A tryptophan in a loop beside a set of strands is the most distinctive residue of this site on immunity protein 53, from a polymorphic toxin system of Actinomycetes. The binder is a helical miniprotein of 66 residues. All structures here are computer predictions, and the outcomes are calculated from their interfaces, not measured.

The target, possibly a single domain of the protein: MMDRVIDLDRAAAEIVARAAVWTEVGLGVSPVTWRDGRTAWPYRLENDRALITDPDSLGLRVHGPDGEAELVLVLYRGGWADLDLLIADEIVVEVATVETPDAFGAFLDAVMTRFLGAPSESGTITP

The starting binder: MTEEEQLERDFLFALAKFEVVMKNPELMKEAGIKPGMTMEEILEKFAKGYSITPEQFEMLLKKYTQ

This is the structural model for those sequences.
């Protein structure tokens, strides 16, 4: 059956290609996590890809420079992604269709632009 | 941030996702939510991106649903 749409290993390469830049600008980038589709809850999210026989999803977690802002993204092999953002004490949840590694790279770029562009402090400068 | 604070934040993310997804039939379909699933079965699907054990989930669920 056709429930595998995107190659998660190629998708992970899109994260790897960008992680150094994210780290350079002060973000806390956690190692990619993998979930094996053969496991049941409680899930053992693994950083070592070699421990995963049948990858079903990968996860990315990024903290803002002060640790208060947070981004959590889970990409499923079926070609959809969960995005959770905590910015300025507000939680935003989105779901997106992401069917190719190139589309995932573009998605990462768009998401990170929103995350980096979120106001951290504003408006109080002149008084 | 402590591991306990991160766990609670992960749980709150899962709950927020639950609320968004359950309001939108298209998102329910993409998440694999089917008629007849219990609340716990549904929340388990939203825990997939986090390292939350059933025991931790139950404890936090009581805190935020009681």
């Amino acid at each position: 059956m056709m429930d595998r749409v995107i190659d998660l290993d190629r998708a992970a390469a899109e994260i790897v290609a960008r992680a150094a830049v994210w780290t350079e600008v002060g973000l806390g980038v956690s190692p990619v996590t993998w979930r094996d589709g053969r496991t049941a809850w409680p899930y053992r999210l693994e950083n070592d890809r070699a421990l995963i026989t049948d990858p079903d999803s990968l996860g990315l977690r990024v903290h803002g420079p002060d640790g208060e802002a947070e981004l959590v993204l889970v990409l499923y092999r079926g070609g959809w992604a969960d995005l959770d953002l905590l910015i300025a004490d507000e939680i935003v949840v989105e779901v997106a269709t992401v069917e190719t590694p190139d589309a995932f790279g573009a998605f990462l770029d768009a998401v990170m632009t929103r995350f980096l562009g979120a106001p951290s402090e504003s408006g109080t400068i002149t008084p | 941030m402590t591991e306990e604070e991160q766990l609670e934040r992960d749980f709150l993310f899962a709950l927020a996702k639950f609320e968004v997804v359950m309001k939108n039939p298209e998102l329910m379909k993409e998440a694999g939510i089917k008629p007849g699933m219990t609340m716990e079965e549904i929340l388990e699907k939203f825990a997939k991106g986090y390292s939350i054990t059933p025991e931790q989930f139950e404890m936090l669920l009581k805190k935020y649903t009681q």

Each variant makes one replacement in the baseline, the best binder so far.

K17R alters the binder's first helix, where lysine lies against target D82 and V93 and forms salt bridges with D82 and D84. Can it be regarded as beneficial for predicted engagement of the target?

Yes, the predicted benefit is large, and K17R enters the baseline. Arginine keeps those contacts and adds hydrogen bonds to the backbone of target L83 and E94. Its broad guanidinium group probably serves the acids and the backbone at once, which lysine's single amino group cannot easily do.

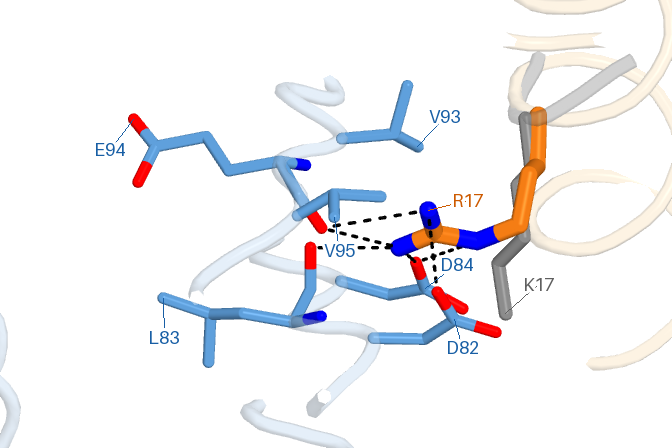
K17R near target D82, L83, D84, V93 and E94, with the old side chain gray, the new one orange and target residues blue. Throughout, dashed lines are the polar contacts of just the one model drawn; only those that persist from model to model count as bonds in the text.

K48Q replaces a binder loop lysine that rests against target R35, Y43 and Y76, despite sharing R35's positive charge. Could it give the modelled binder a tighter hold?

No, the predicted hold is much looser. Glutamine still touches Y43 and hydrogen-bonds to Y76, but leaves R35. Lysine's fit among these residues apparently outweighs any repulsion.

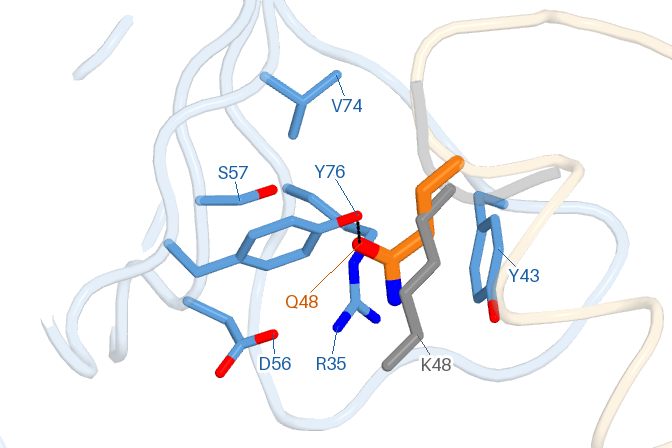
K48Q with target R35, Y43 and Y76.

P54A changes a proline in the binder's fourth helix that sits against target W41, the loop tryptophan, and P42. Would this variant be expected to outcompete the baseline?

No, it is predicted to lose by a wide margin. Alanine only grazes W41 and misses P42. The proline ring likely supplies a close-fitting surface that a methyl group cannot match.

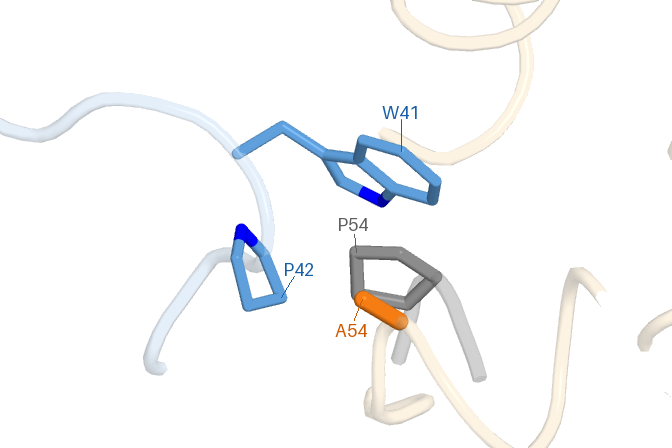
P54A beside target W41 and P42.

E30R reverses a charge in the binder's second helix, where glutamate has no consistent target contact. Does it improve predicted binding, or is it a liability?

Neither; it is computed to be about neutral, and the baseline stays. Arginine reaches target W80 and V95, and binder A16, L27 and A47 pick up contacts too. These additions may be too peripheral to matter. Binder F13 also loses touch with target L85, so that loss alone need not signal a penalty.

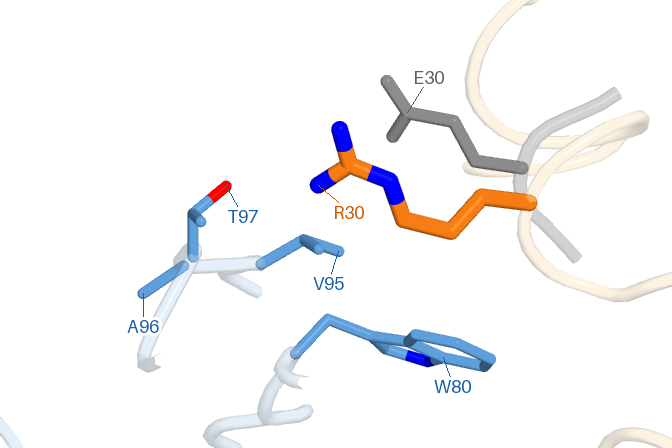
E30R near target W80 and V95.

E44K reverses a charge in the binder's third helix, where glutamate lies against target W41. If the budget covers only variants predicted to improve binding, does it qualify?

It doesn't; predicted binding goes down. Lysine still touches W41, but binder L43 loses that ring and binder K48 loses target R35. The new side chain may unsettle its neighbours' packing.

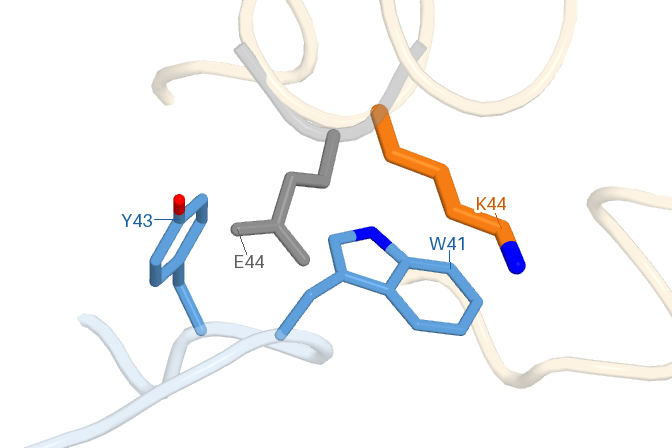
E44K beside target W41 and Y43.

M1P replaces the binder's first residue, a methionine with no stable contact on the target. True or false: it strengthens modelled binding.

False; modelled binding gets weaker. Proline touches target H63, while binder L43 and A47 come away from target W41. Those losses could matter, but the contacts do not show how a change at the terminus would cause them.

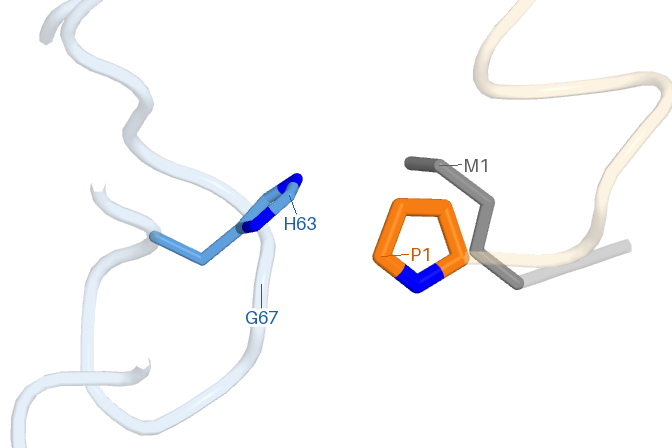
M1P near target H63 and G67.

E44S shortens the binder glutamate that rests on target W41. Can it be regarded as beneficial in the model?

Yes, it is predicted to be beneficial, and it joins K17R in the baseline. Serine keeps the W41 contact and gains a backbone hydrogen bond with target Y43, which binder A47 now touches as well. A small side chain plausibly lets the helix settle closer to the target loop.

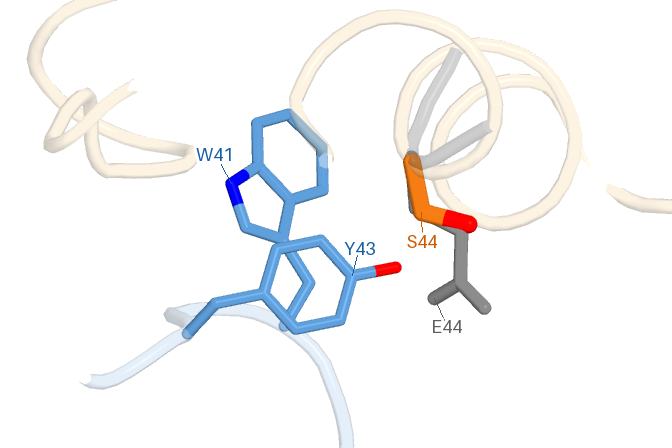
E44S with target W41 and Y43.

V20L enlarges a valine in the binder's first helix that contacts target V93. Could it tighten the predicted hold?

No, the computed hold stays similar, and valine remains. Leucine meets the same V93, while binder A16 gains V93 and binder Q6 gains target R61. Either hydrophobic side chain seems sufficient here.

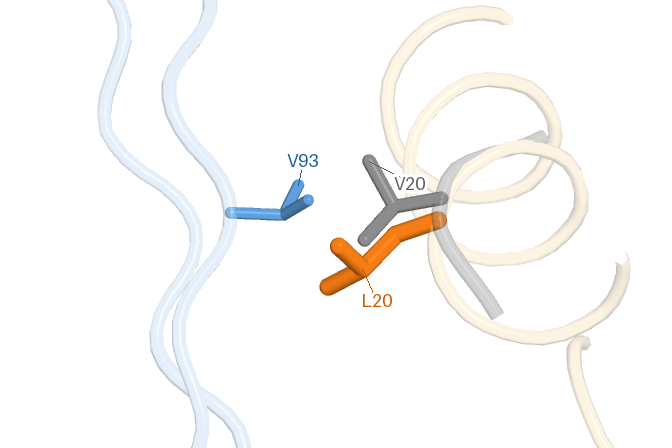
V20L against target V93.

K48M puts an uncharged chain of similar length in place of the binder lysine lying against target R35, Y43 and Y76. Would it be expected to outcompete the baseline?

No, the prediction has it far behind. Methionine contacts target W41 and P42 instead, and binder S44 and A47 both lose their links to Y43. This suggests that length alone cannot keep the binder's loop in place.

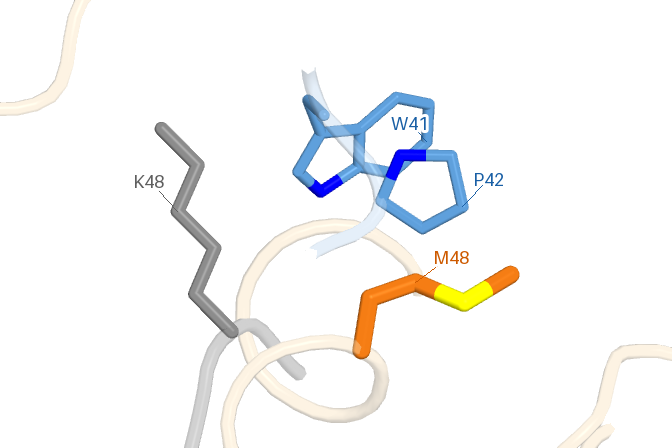
K48M near target W41 and P42, with the baseline binder superimposed on the variant's pose.

E40A trims a glutamate in the binder's third helix that leans on target W41 in the baseline. Is it a predicted improvement or a liability?

It is a large predicted liability. Alanine scarcely reaches W41, and binder L43 and A47 lose the ring too. Glutamate's methylene groups probably help enclose the tryptophan, showing how a charged residue can contribute through packing.

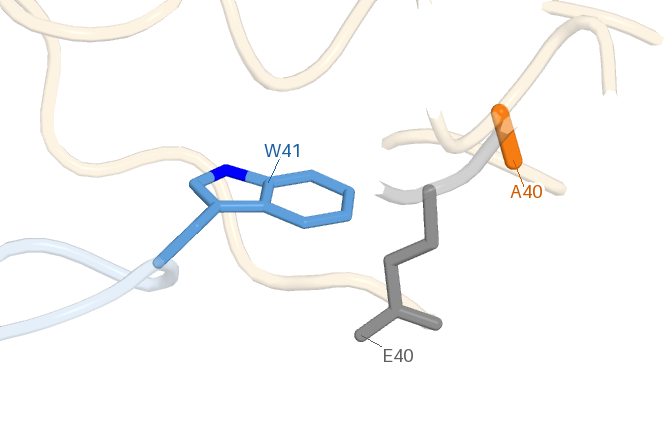
E40A beside target W41.

R9H replaces an arginine in the binder's first helix that touches target E70 and L86 and forms a salt bridge with E70. Does it earn a place in a budget reserved for predicted gains?

It doesn't; predicted binding drops sharply. The model cannot place this variant with confidence, so its contacts are uncertain. Histidine is shorter and usually uncharged, and would presumably struggle to preserve the salt bridge.

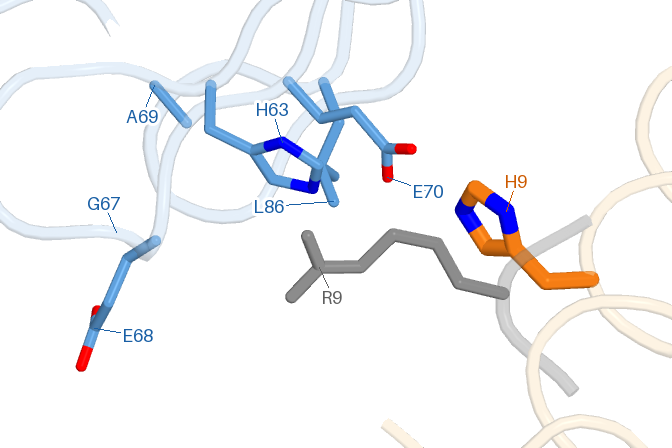
R9H with target H63, E68, E70 and L86.

K48F brings an aromatic ring to the binder position where lysine meets target R35, Y43 and Y76. True or false: predicted binding gets stronger.

False; it is predicted to be much weaker. Phenylalanine makes a backbone hydrogen bond with Y43 but reproduces none of lysine's packing. Glutamine, methionine and phenylalanine all give up the R35 contact, and lysine's combination of a flexible stem and charged tip seems hard to replace.

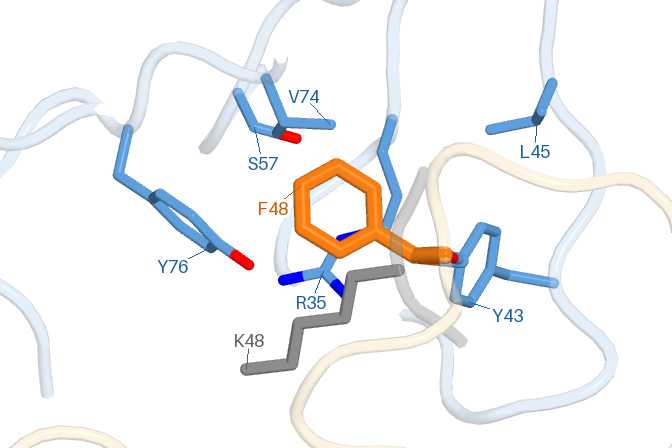
K48F near target R35, Y43 and Y76.

S51V replaces a binder loop serine that only brushes target L45. Can it be counted as beneficial for modelled engagement?

No, the model finds it strongly detrimental. Valine just skims target Y43, and binder A47 loses contact with that tyrosine. The contacts hardly explain so large an effect; a branched side chain may strain the loop.

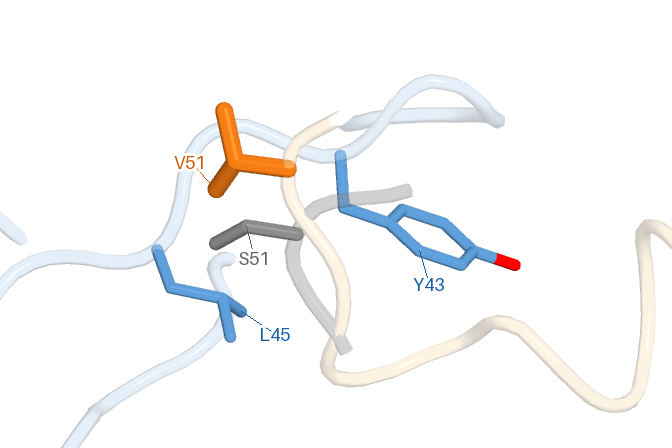
S51V near target Y43 and L45.

S44V changes the binder serine that touches target W41 and makes a backbone hydrogen bond with Y43. Could it give a tighter hold in the prediction?

No, the modelled hold is far looser. Valine touches W41, but the hydrogen bond disappears, and binder E40 and L43 lose the tryptophan. Even this modest added bulk may obstruct a close approach.

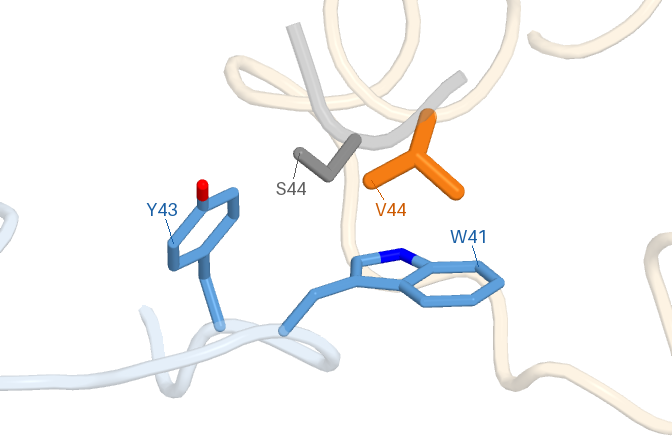
S44V beside target W41 and Y43.

P54V substitutes a hydrophobic residue of similar size for the binder proline lying on target W41 and P42. Would it be expected to beat the baseline?

No, it is predicted to lose heavily. Valine keeps W41 but misses P42, and binder F57 comes off W41. Since alanine also loses P42, proline's ring shape and backbone constraint probably matter more than hydrophobicity alone.

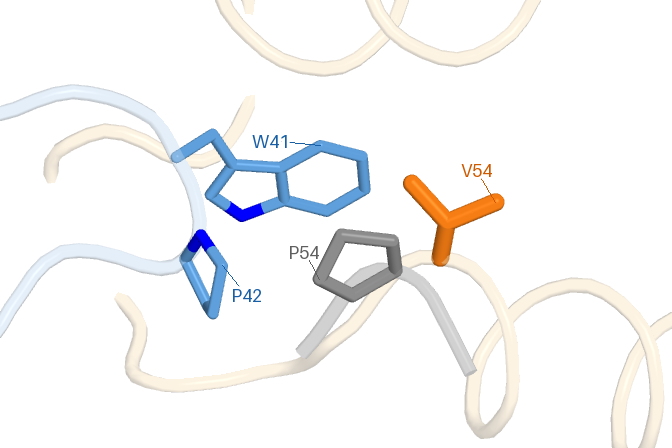
P54V with target W41 and P42.

S44Q offers a longer polar side chain where the binder's serine contacts target W41 and hydrogen-bonds through the backbone with Y43. Does it help predicted binding, or is it a liability?

It is computed to be a serious liability. Glutamine touches W41 but, like valine, forfeits the hydrogen bond and the W41 contacts of binder E40 and L43. Glutamate and lysine also lack that bond, which points to small size as serine's advantage.

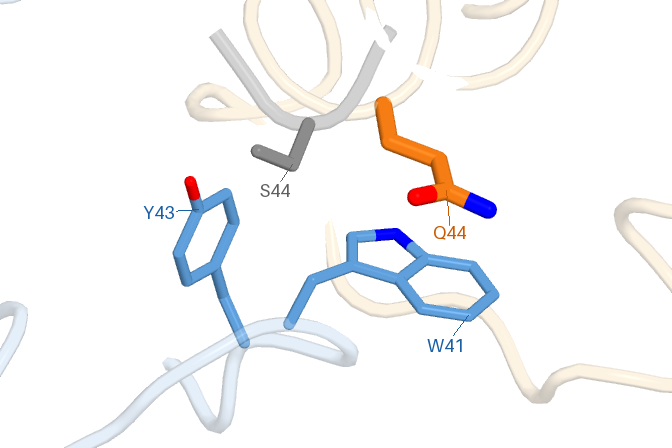
S44Q beside target W41 and Y43.

R17E reverses the charge of the binder arginine that pairs with target D82 and D84, touches V93 and hydrogen-bonds to the L83 and E94 backbone. With funds only for predicted improvements, does it qualify?

It doesn't; computed binding falls steeply. Glutamate lies against D84 and V93, but the salt bridges and backbone bonds are gone. A negative charge beside the target's aspartates most likely turns attraction into repulsion.

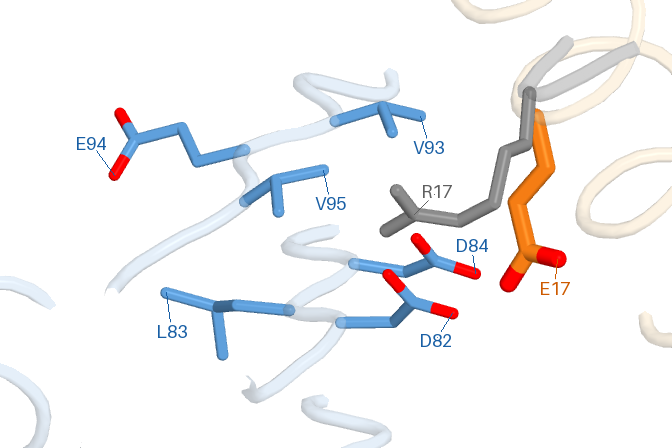
R17E among target D82, L83, D84, V93 and E94.

F13I replaces a phenylalanine in the binder's first helix that spreads across target E70, V72, D84, L85, L86 and I91. True or false: it strengthens predicted binding.

False; predicted binding is far weaker, and no reliable pose emerges from which to read contacts. A smaller, branched side chain probably cannot cover the patch occupied by the flat ring.

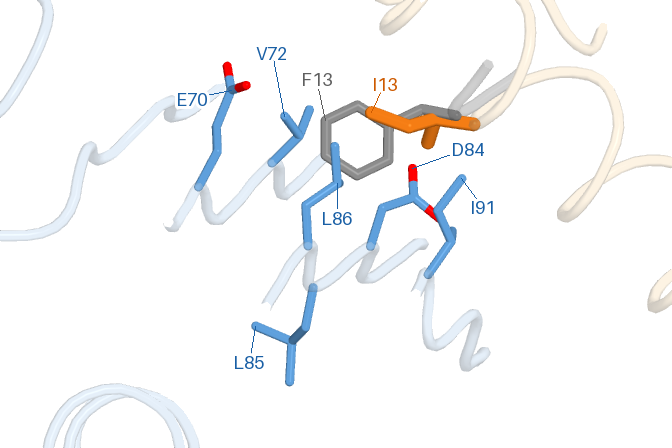
F13I with target E70, V72, D84, L85, L86 and I91.

R17K restores the binder's original lysine, now alongside S44, where arginine engages target D82, D84, V93 and the L83 and E94 backbone. Can it be regarded as beneficial in the prediction?

No, it is predicted to be highly detrimental. Lysine retains the salt bridges and the packing on D82 and V93, but not the backbone hydrogen bonds. Those bonds appear to be what arginine offers beyond its charge.

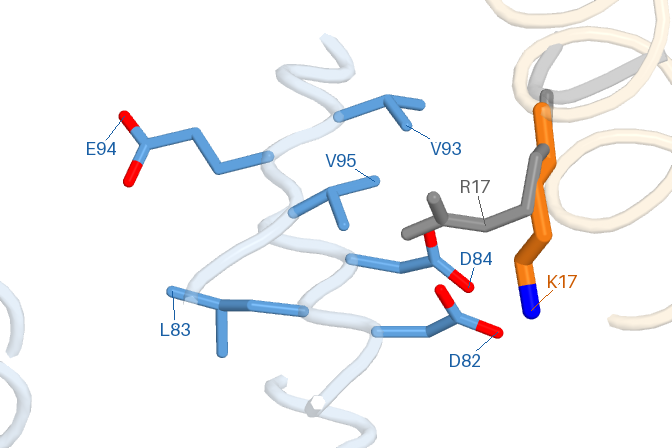
R17K near target D82, L83, D84, V93 and E94.

The best design overall carries K17R and E44S and has a confidently modelled interface, with predicted binding far better than at the start.

Its sequence: MTEEEQLERDFLFALARFEVVMKNPELMKEAGIKPGMTMEEILSKFAKGYSITPEQFEMLLKKYTQ

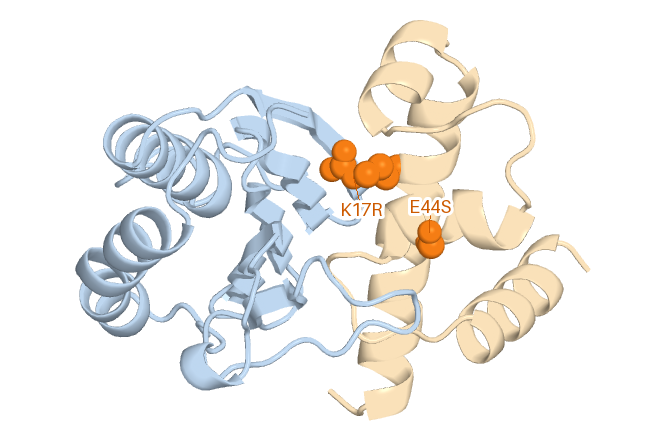
The final complex, with the target pale blue, the binder pale orange and the side chains that differ from the start shown as orange spheres.

On the target's strands, the predictions favor arginine at binder position 17 to meet D82, D84 and the nearby backbone, arginine at 9 to pair with E70, and phenylalanine at 13 to cover the patch around V72, L86 and I91. Valine or leucine serves at 20. Binder Q6, D10 and Y50 add polar contacts in the model, though no variant tests them.

Around the target's loop, the predictions favor surrounding W41 with binder E40, L43, A47, P54 and F57, with a small serine at 44 allowing the backbone bond to Y43. They also favor keeping serine at 51, and lysine at 48 despite the nearby target R35. They argue against an acid at 17, added bulk at 44, trimming 40, replacing the rings at 13 and 54, and proline at 1. Extra contacts at the edge, such as those made from binder position 30, bring no clear predicted gain.